Substitutions in an antibody Fv directed at a putative zinc ribbon domain-containing protein

The surface covered by the binder consisted mostly of loops, bordered by a short stretch of strand and part of a helix. It belonged to a putative zinc ribbon domain-containing protein, and the binder was an antibody Fv with heavy (VH) and light (VL) variable domains. Every structure was predicted and every binding outcome inferred from those predictions; nothing was measured.

Target sequence: MEIAHRCQSCGMPLGTGFYGSDEAEKDVSDYCRFCFQQGEFTNKDLTLEQMIQTSVDHMKKELHFSEEKAKELTQTTIPHLKRWKK

Starting design: VH: QITLKESGPTLVKPTQTLTLTCTFSGFSMITDVVGISWIRQPPGKALEWLALIMLLDKKANNPSLKSRLTVTKDTSKNQVVLTMTNMDPVDTATYYCARVDDYASFDYWGQGTLVTVSS VL: DIQMTQSPSSLSTSVGDRVTITCRASQGINNKLAWYQQKPGKAPKLLIYEASKLQSGVASRFSGSGSGTDFTFTISSLQPEDVATYFCQQRKRLSYTFGQGTKLEIK

In silico complex, binder last:
Amino acid sequence: MEIAHRCQSCGMPLGTGFYGSDEAEKDVSDYCRFCFQQGEFTNKDLTLEQMIQTSVDHMKKELHFSEEKAKELTQTTIPHLKRWKK
Amino acid sequence: QITLKESGPTLVKPTQTLTLTCTFSGFSMITDVVGISWIRQPPGKALEWLALIMLLDKKANNPSLKSRLTVTKDTSKNQVVLTMTNMDPVDTATYYCARVDDYASFDYWGQGTLVTVSS
Amino acid sequence: DIQMTQSPSSLSTSVGDRVTITCRASQGINNKLAWYQQKPGKAPKLLIYEASKLQSGVASRFSGSGSGTDFTFTISSLQPEDVATYFCQQRKRLSYTFGQGTKLEIK
């Protein structure tokens, strides 16, 4: 039974068809394939601040959140994802 | 009832840009957390995956075509738009949009639209 | 890209016969394979996902098996409405690639 969860880099909800991969091409359930491939992040230079800003921009554009609401939601969730924890 | 429908021109000239719109109903990309993909099929030939778009602007293009393809979405209108530049007669095909499920399979397809590229 | 090779390219058999179509991936794809049916002039229809799982609303005479690189699609007893072209598709890696198709006819 698959448990619904989110990519630990970008926050996207994950189905089994969108898992990332390790060096041996095995599925990695912590990250989506857009963020993590062959054991590496697809954008190694991505910063937490950039990830937050990208998420804010998409929430405003796609979900029609105000900038203030989008910042509130992303700043309280994104930093706690595995990739971004200290 | 889940439906998808492709709309746009059926005839384009070489070098022109093709723009196709997928309009869907019976589901929401947001609520159902599904994607939309574009696939084409030249007459009598195999299906070729073109592009996919999901929430949070997660998207991918077929690497052999990636510089020619742009995919965008308007979730409030239940629409996804494919733009393909520099069309050539070899791009003559039926173009489909399809829903992408949790398994990355294409579980619902539009009826397709034949796009002919000729002078 | 992962190449998908189907066999045979075409097949002509009788109503009631067992039909077997194979699909081979150029590299391992685990169970990340789907099977589609496409009738003339129509869009493809998903039949099997994750190599062996039957899509909702699909007749139980259809089945799939395999993992890794070698996959089999089976119609246990061919019906007249099963005349179509059948495609496999890998979903392990981008670009998602399809087999070239197997055209199934009734003789």

Residues were numbered sequentially along each chain, not by an antibody scheme. In the starting model, CDR-H2 lay against target C10, M12, F18 and F34 and reached the helix at H58 and E62. CDR-H3 followed the target loop from G15 to F18, while VL met the charged target residues E25, D27 and R33. Each variant was built from, and compared with, the parent sequence, meaning the best design up to that point.

(1) The substitution VH K58->E reversed the charge of a CDR-H2 lysine that rested against target C10, M12 and F34. Predicted affinity fell sharply, and the parent sequence was retained. The variant could not be placed reliably on the target. The lysine's long aliphatic stem probably suited this nonpolar patch better than a shorter, acidic side chain.

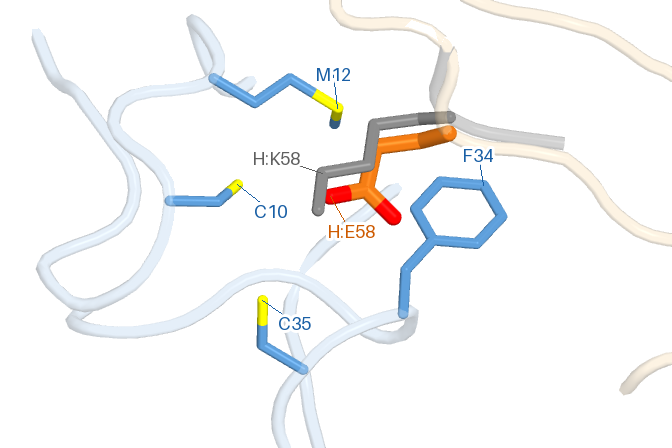
VH K58->E beside target C10, M12, F34 and C35, with the old side chain in gray, the new one in orange and target residues in blue. These views use one predicted model apiece and draw its polar contacts as dashes; the discussion ignores those that don't recur across predictions.

(2) This variant combined VH A104->H with VL R91->Q, K92->E and R93->K. VH A104 had touched target G17 and F18. The backbones of VL R91 and K92 had hydrogen-bonded to target R33, while VL K92 and R93 formed salt bridges with target D27 and E25, respectively. The set was computed to be strongly unfavorable and was discarded. No dependable binding geometry emerged. Crowding by the histidine or repulsion of the glutamate by the target's acids was plausible, but neither was isolated.

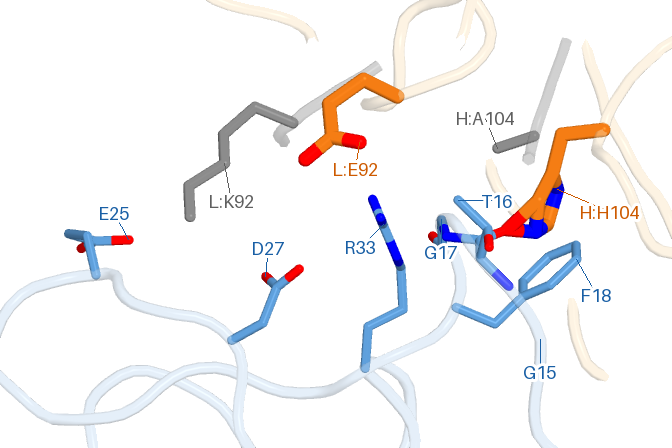
VH A104->H and VL K92->E, with target G15 to F18, E25, D27 and R33.

(3) VH L56->G removed a CDR-H2 side chain that contacted target M12, at a position whose backbone bonded to target E62. Predicted affinity was essentially unchanged, so leucine stayed. The glycine backbone bonded to target H58 instead, and VH M54 gained contact with target M12, while contacts with target H64 and G15 lapsed elsewhere. The methionine may have compensated for the missing leucine.

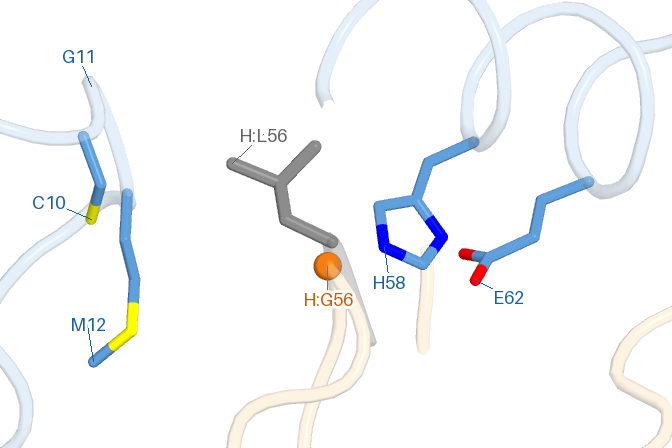
VH L56->G near target C10, G11, M12, H58 and E62.

(4) In CDR-L3, VL K92->L replaced a lysine that paired with target D27, lay along target E25 and hydrogen-bonded to its backbone. The substitution was computed to be favorable and entered the parent sequence. Leucine kept the packing against target E25 and the position's backbone bond to target R33. VL N30 took over the bond to the E25 backbone, and VH L56 replaced VH D57 against target H58. The salt bridge was apparently dispensable, perhaps because VL K32 already paired with target D27 and leucine cost less to desolvate.

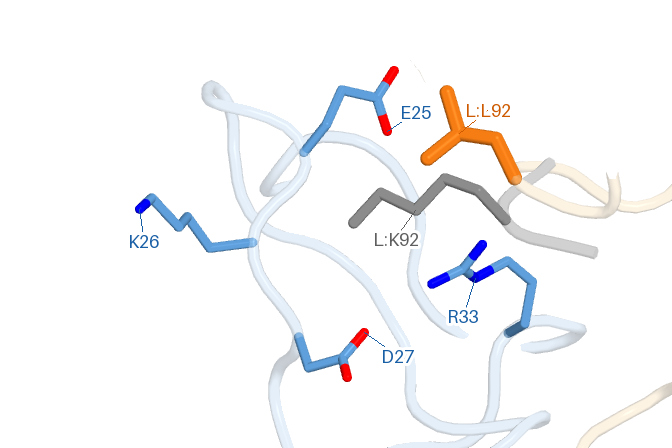
VL K92->L beside target E25, K26, D27 and R33.

(5) VH L55->E put an acid in place of a CDR-H2 leucine that leaned on target P13. A large fall in predicted affinity followed, and the variant was set aside. The glutamate lay against target H58 instead, and VH T75 gained a hydrogen bond to target E62. A negative charge was probably costly between a nonpolar loop and the helix bearing E62.

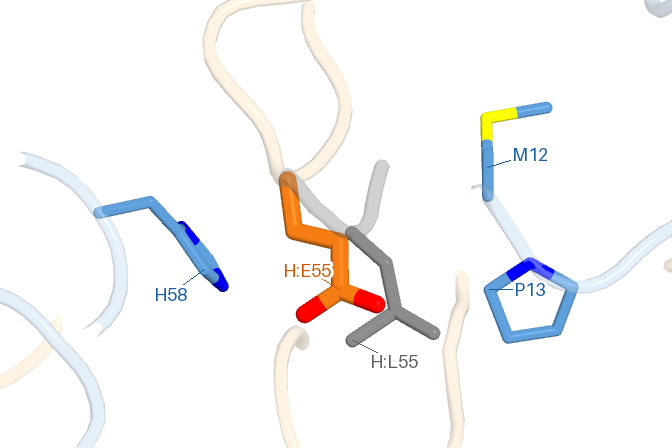
VH L55->E with target M12, P13 and H58.

(6) VH M54->E and Y103->F were introduced with VL R93->H and L94->I. VH M54 and VL L94 had both contacted target F18 and F34, the leucine also touching target R33. VH Y103 had grazed target T16 and G17, and VL R93 had paired with target E25. Predicted affinity dropped steeply, and none was adopted. The modelled complex was too uncertain to assign contacts. A carboxylate facing the phenylalanines was a likely liability, although the other substitutions could have contributed.

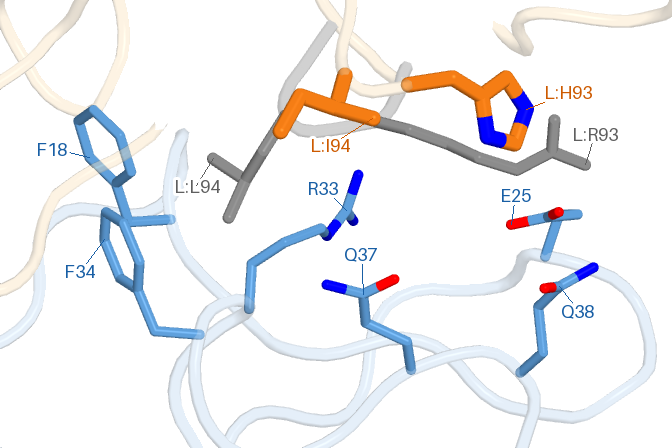
VL L94->I and R93->H, with the variant laid onto the earlier design's pose, near target F18, E25, R33 and F34.

(7) VH L56->M and K58->S were combined with VL N30->R and L92->G. Between them, the VH residues had covered target C10, M12, F34 and H58, while both VL residues met target E25. This combination was computed to be highly unfavorable, leaving the parent sequence in place. Its orientation on the target was unresolved. Shortening VH K58 and VL L92 may have removed useful packing, but the individual effects could not be separated.

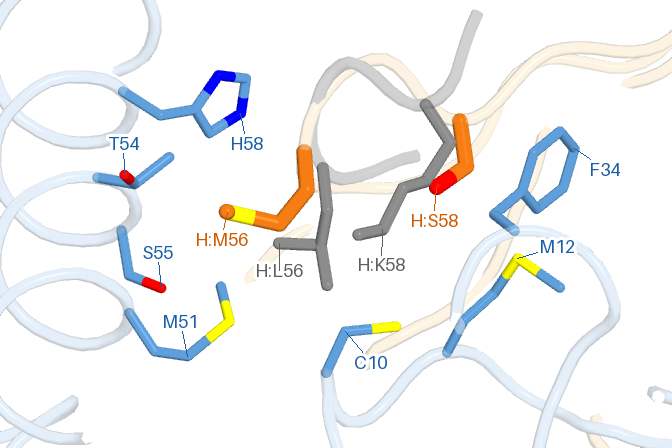
VH L56->M and K58->S among target residues including C10, M12, F34 and H58.

(8) VH L55->Y exchanged the leucine on target P13 for an aromatic residue. The result was computed to be about neutral and was not carried forward. Tyrosine settled against target H58, and the hydrogen bond from VH T75 moved from the backbone of target E62 to its side chain. Glutamate had shifted similarly, which suggested that its penalty came from charge more than from leaving target P13.

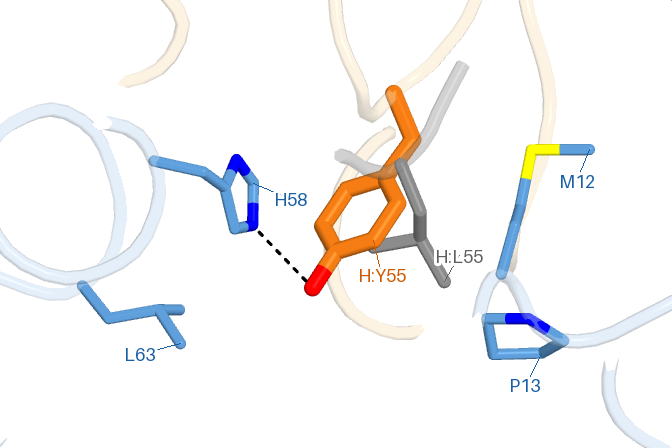
VH L55->Y with target M12, P13, H58 and L63.

(9) In CDR-H3, VH V100->W enlarged a residue in contact with target F18. Predicted affinity fell, and valine was kept. Tryptophan still reached target F18, but VH A104 lost that contact and VH D102 lost its backbone bond to target G17. The bulky ring appeared to disturb the fit between the loops, a cost that new CDR-H2 contacts with target M12, H58 and E62 did not offset.

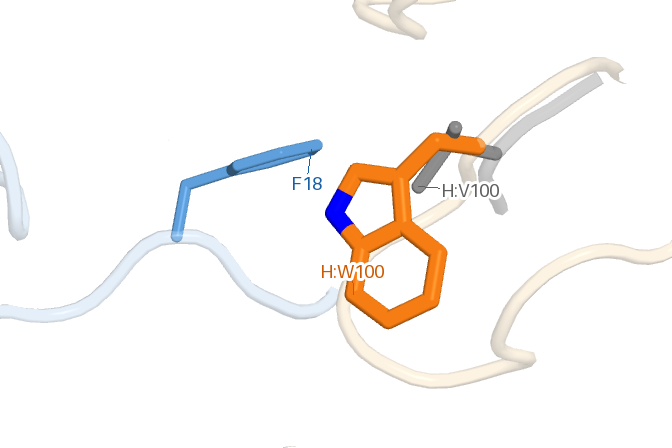
VH V100->W beside target F18.

(10) VH Y103->F deleted the hydroxyl of a CDR-H3 tyrosine that only brushed target T16 and G17. There was no appreciable change in predicted affinity, and the parent sequence stood. Phenylalanine packed against target T16, while VH T75 lost its bond to the backbone of target E62. The hydroxyl seemed to matter little, so this substitution alone was unlikely to explain variant 6.

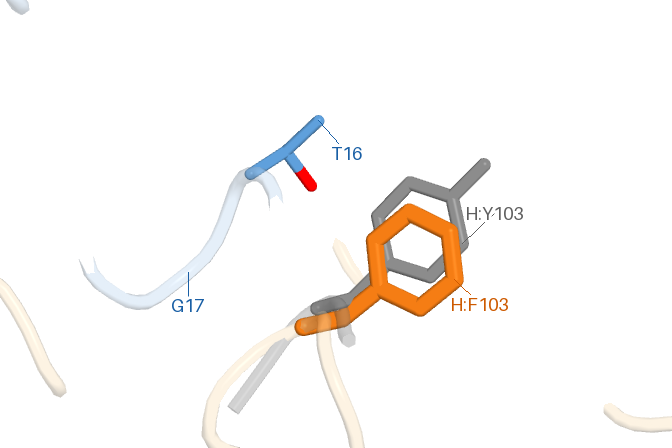
VH Y103->F beside target T16 and G17.

(11) VH M29->L altered a CDR-H1 residue with no persistent contact to the target. Predicted affinity rose, and the variant became the parent sequence. Leucine also stayed off the target, but VH M54 and L55 gained contact with target M12, while VH I30 and T75 lost contacts with target L63 and E62, respectively. An indirect adjustment of the neighboring loops was possible, although the contacts gave no clear explanation.

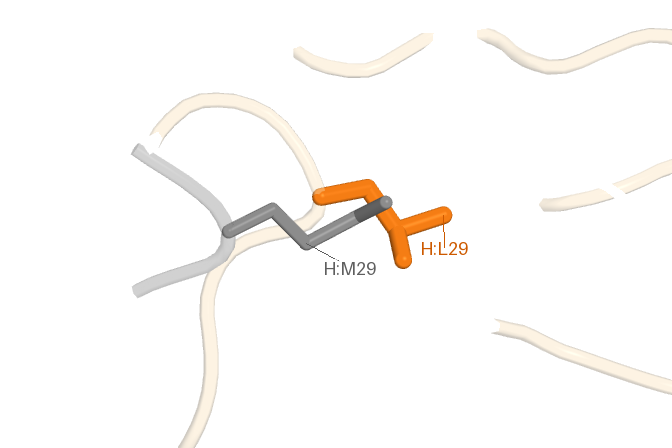
VH M29->L, with no target residue close enough to be drawn.

(12) VH K58->P and Y103->H accompanied VL K32->I and R93->N. VH K58 had lain across target C10, M12 and F34, and VH Y103 had skimmed target T16 and G17. VL K32 and R93 had formed salt bridges with target D27 and E25. The computed effect was severely unfavorable, and the set was dropped. No trustworthy arrangement of the complex was obtained. Proline may have distorted CDR-H2, and the loss of charge pairing in VL offered another explanation.

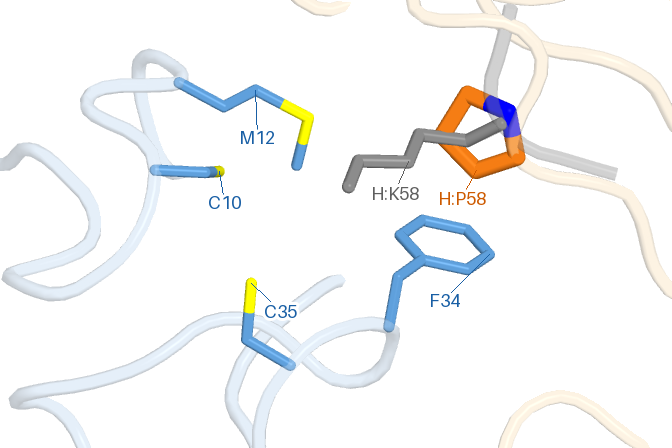
VH K58->P with target C10, M12, F34 and C35.

(13) This variant carried VH I30->P and D102->E with VL N30->K and R91->L. VH I30 had made marginal contact with target E62 and L63, and VH D102 had bonded backbone to backbone with target T16 and G17. VL N30 had bonded to target E25, and VL R91 through its backbone to the like-charged target R33. Predicted affinity declined, so the parent sequence was unchanged. Those hydrogen bonds survived, proline met target E62 and L63, the new lysine paired with target D27, and VL gained bonds to target T16. However, VH M54 and K58 left target M12, and VL L92 stopped packing against target E25. Lost packing may have outweighed the polar gains, with no single substitution implicated.

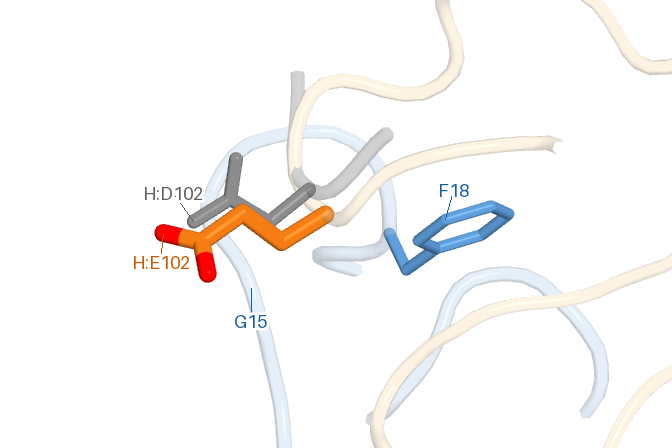
VH D102->E near target G15 and F18.

(14) VH L55->Q placed a neutral amide where leucine now touched target M12 and P13. Predicted affinity held roughly level, and the variant did not replace the parent sequence. Glutamine preserved these contacts, VH T75 gained a bond to target E62, and VH M54 withdrew from target M12. Tolerance of a side chain shaped like glutamate again pointed to charge as the problem in variant 5.

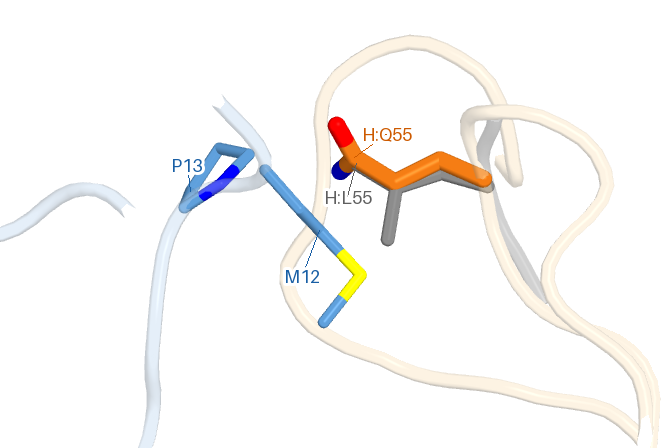
VH L55->Q beside target M12 and P13.

(15) VH L55->Q was combined with VH V100->T, D101->N and D102->Q. VH L55 had contacted target M12 and P13, VH V100 and, marginally, D101 had touched target F18, and VH D102 had made backbone bonds to target T16 and G17. Together they were computed to be favorable, and all passed into the parent sequence. The glutamines kept their predecessors' contacts, while threonine and asparagine only grazed target F18. VH L52 now reached that ring, and VH T75 bonded to target E62. Removing negative charge from CDR-H3 may have eased its burial. Since VH L55->Q alone had been neutral, the CDR-H3 substitutions probably contributed, though none could be credited individually.

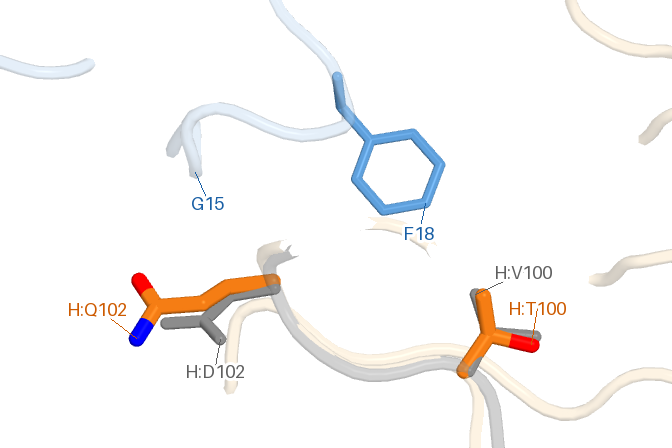
VH D102->Q and V100->T with target G15 and F18.

(16) VH L56->S replaced the leucine on target M12 with a small polar residue. Predicted affinity fell by a wide margin, and leucine was retained. Serine still touched target M12, but VH Q55 lost target M12 and P13, and VH D57 came close to the like-charged target E62. Because glycine had been tolerated in an earlier background, size alone was an unlikely cause. The hydroxyl may have suited the site poorly, or the leucine may have mattered more beside VH Q55.

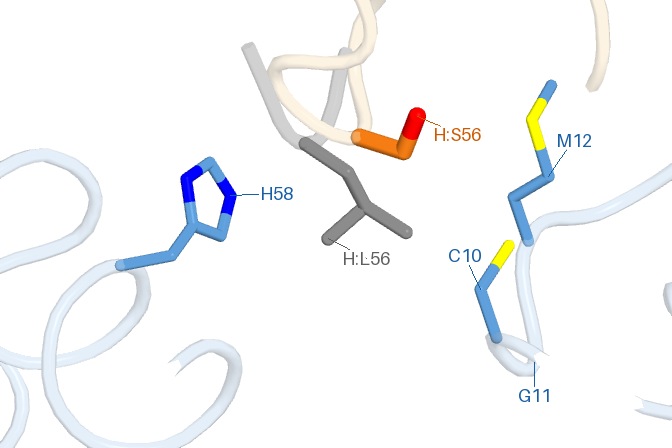
VH L56->S near target C10, G11, M12 and H58.

The best design overall was variant 15, which carried VH M29->L, L55->Q, V100->T, D101->N and D102->Q together with VL K92->L. Its predicted affinity was far above that of the starting design, and its interface was modelled with confidence.

Final design: VH: QITLKESGPTLVKPTQTLTLTCTFSGFSLITDVVGISWIRQPPGKALEWLALIMQLDKKANNPSLKSRLTVTKDTSKNQVVLTMTNMDPVDTATYYCARTNQYASFDYWGQGTLVTVSS VL: DIQMTQSPSSLSTSVGDRVTITCRASQGINNKLAWYQQKPGKAPKLLIYEASKLQSGVASRFSGSGSGTDFTFTISSLQPEDVATYFCQQRLRLSYTFGQGTKLEIK

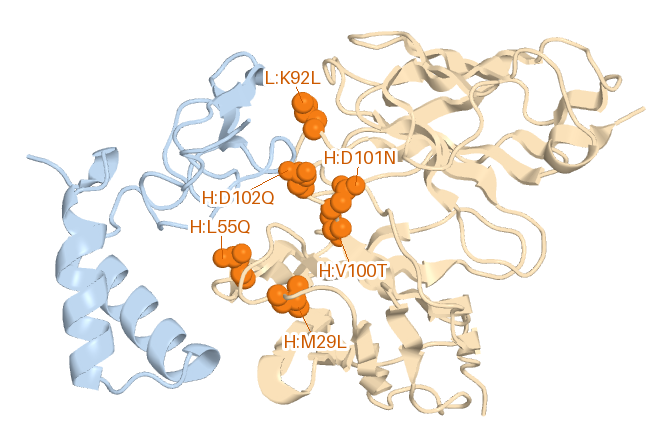
The whole final complex, with the target in pale blue, the binder in pale orange and side chains that differ from the start as orange spheres.

Taken together, the predictions favored a binder that covered target C10, M12, P13, F18 and F34 with nonpolar surface, supplied by VH V33, L52, M54, L56 and A104, the stem of VH K58, and VL L94. VH position 55 accepted varied uncharged residues, and leucine was preferred to methionine away from the interface at VH position 29. CDR-H3 fared best with a compact residue at VH position 100, neutral amides at 101 and 102, and intact backbone bonds to target T16 and G17. At the edges, the favored design kept basic VL K32, VL R93 and VH K73 opposite target D27, E25 and E62, while VL position 92 did better with leucine than with lysine. The predictions argued against glutamate at VH positions 55 and 58, serine at VH position 56, tryptophan at VH position 100 and, more tentatively, polar contacts gained at the expense of packing around target M12.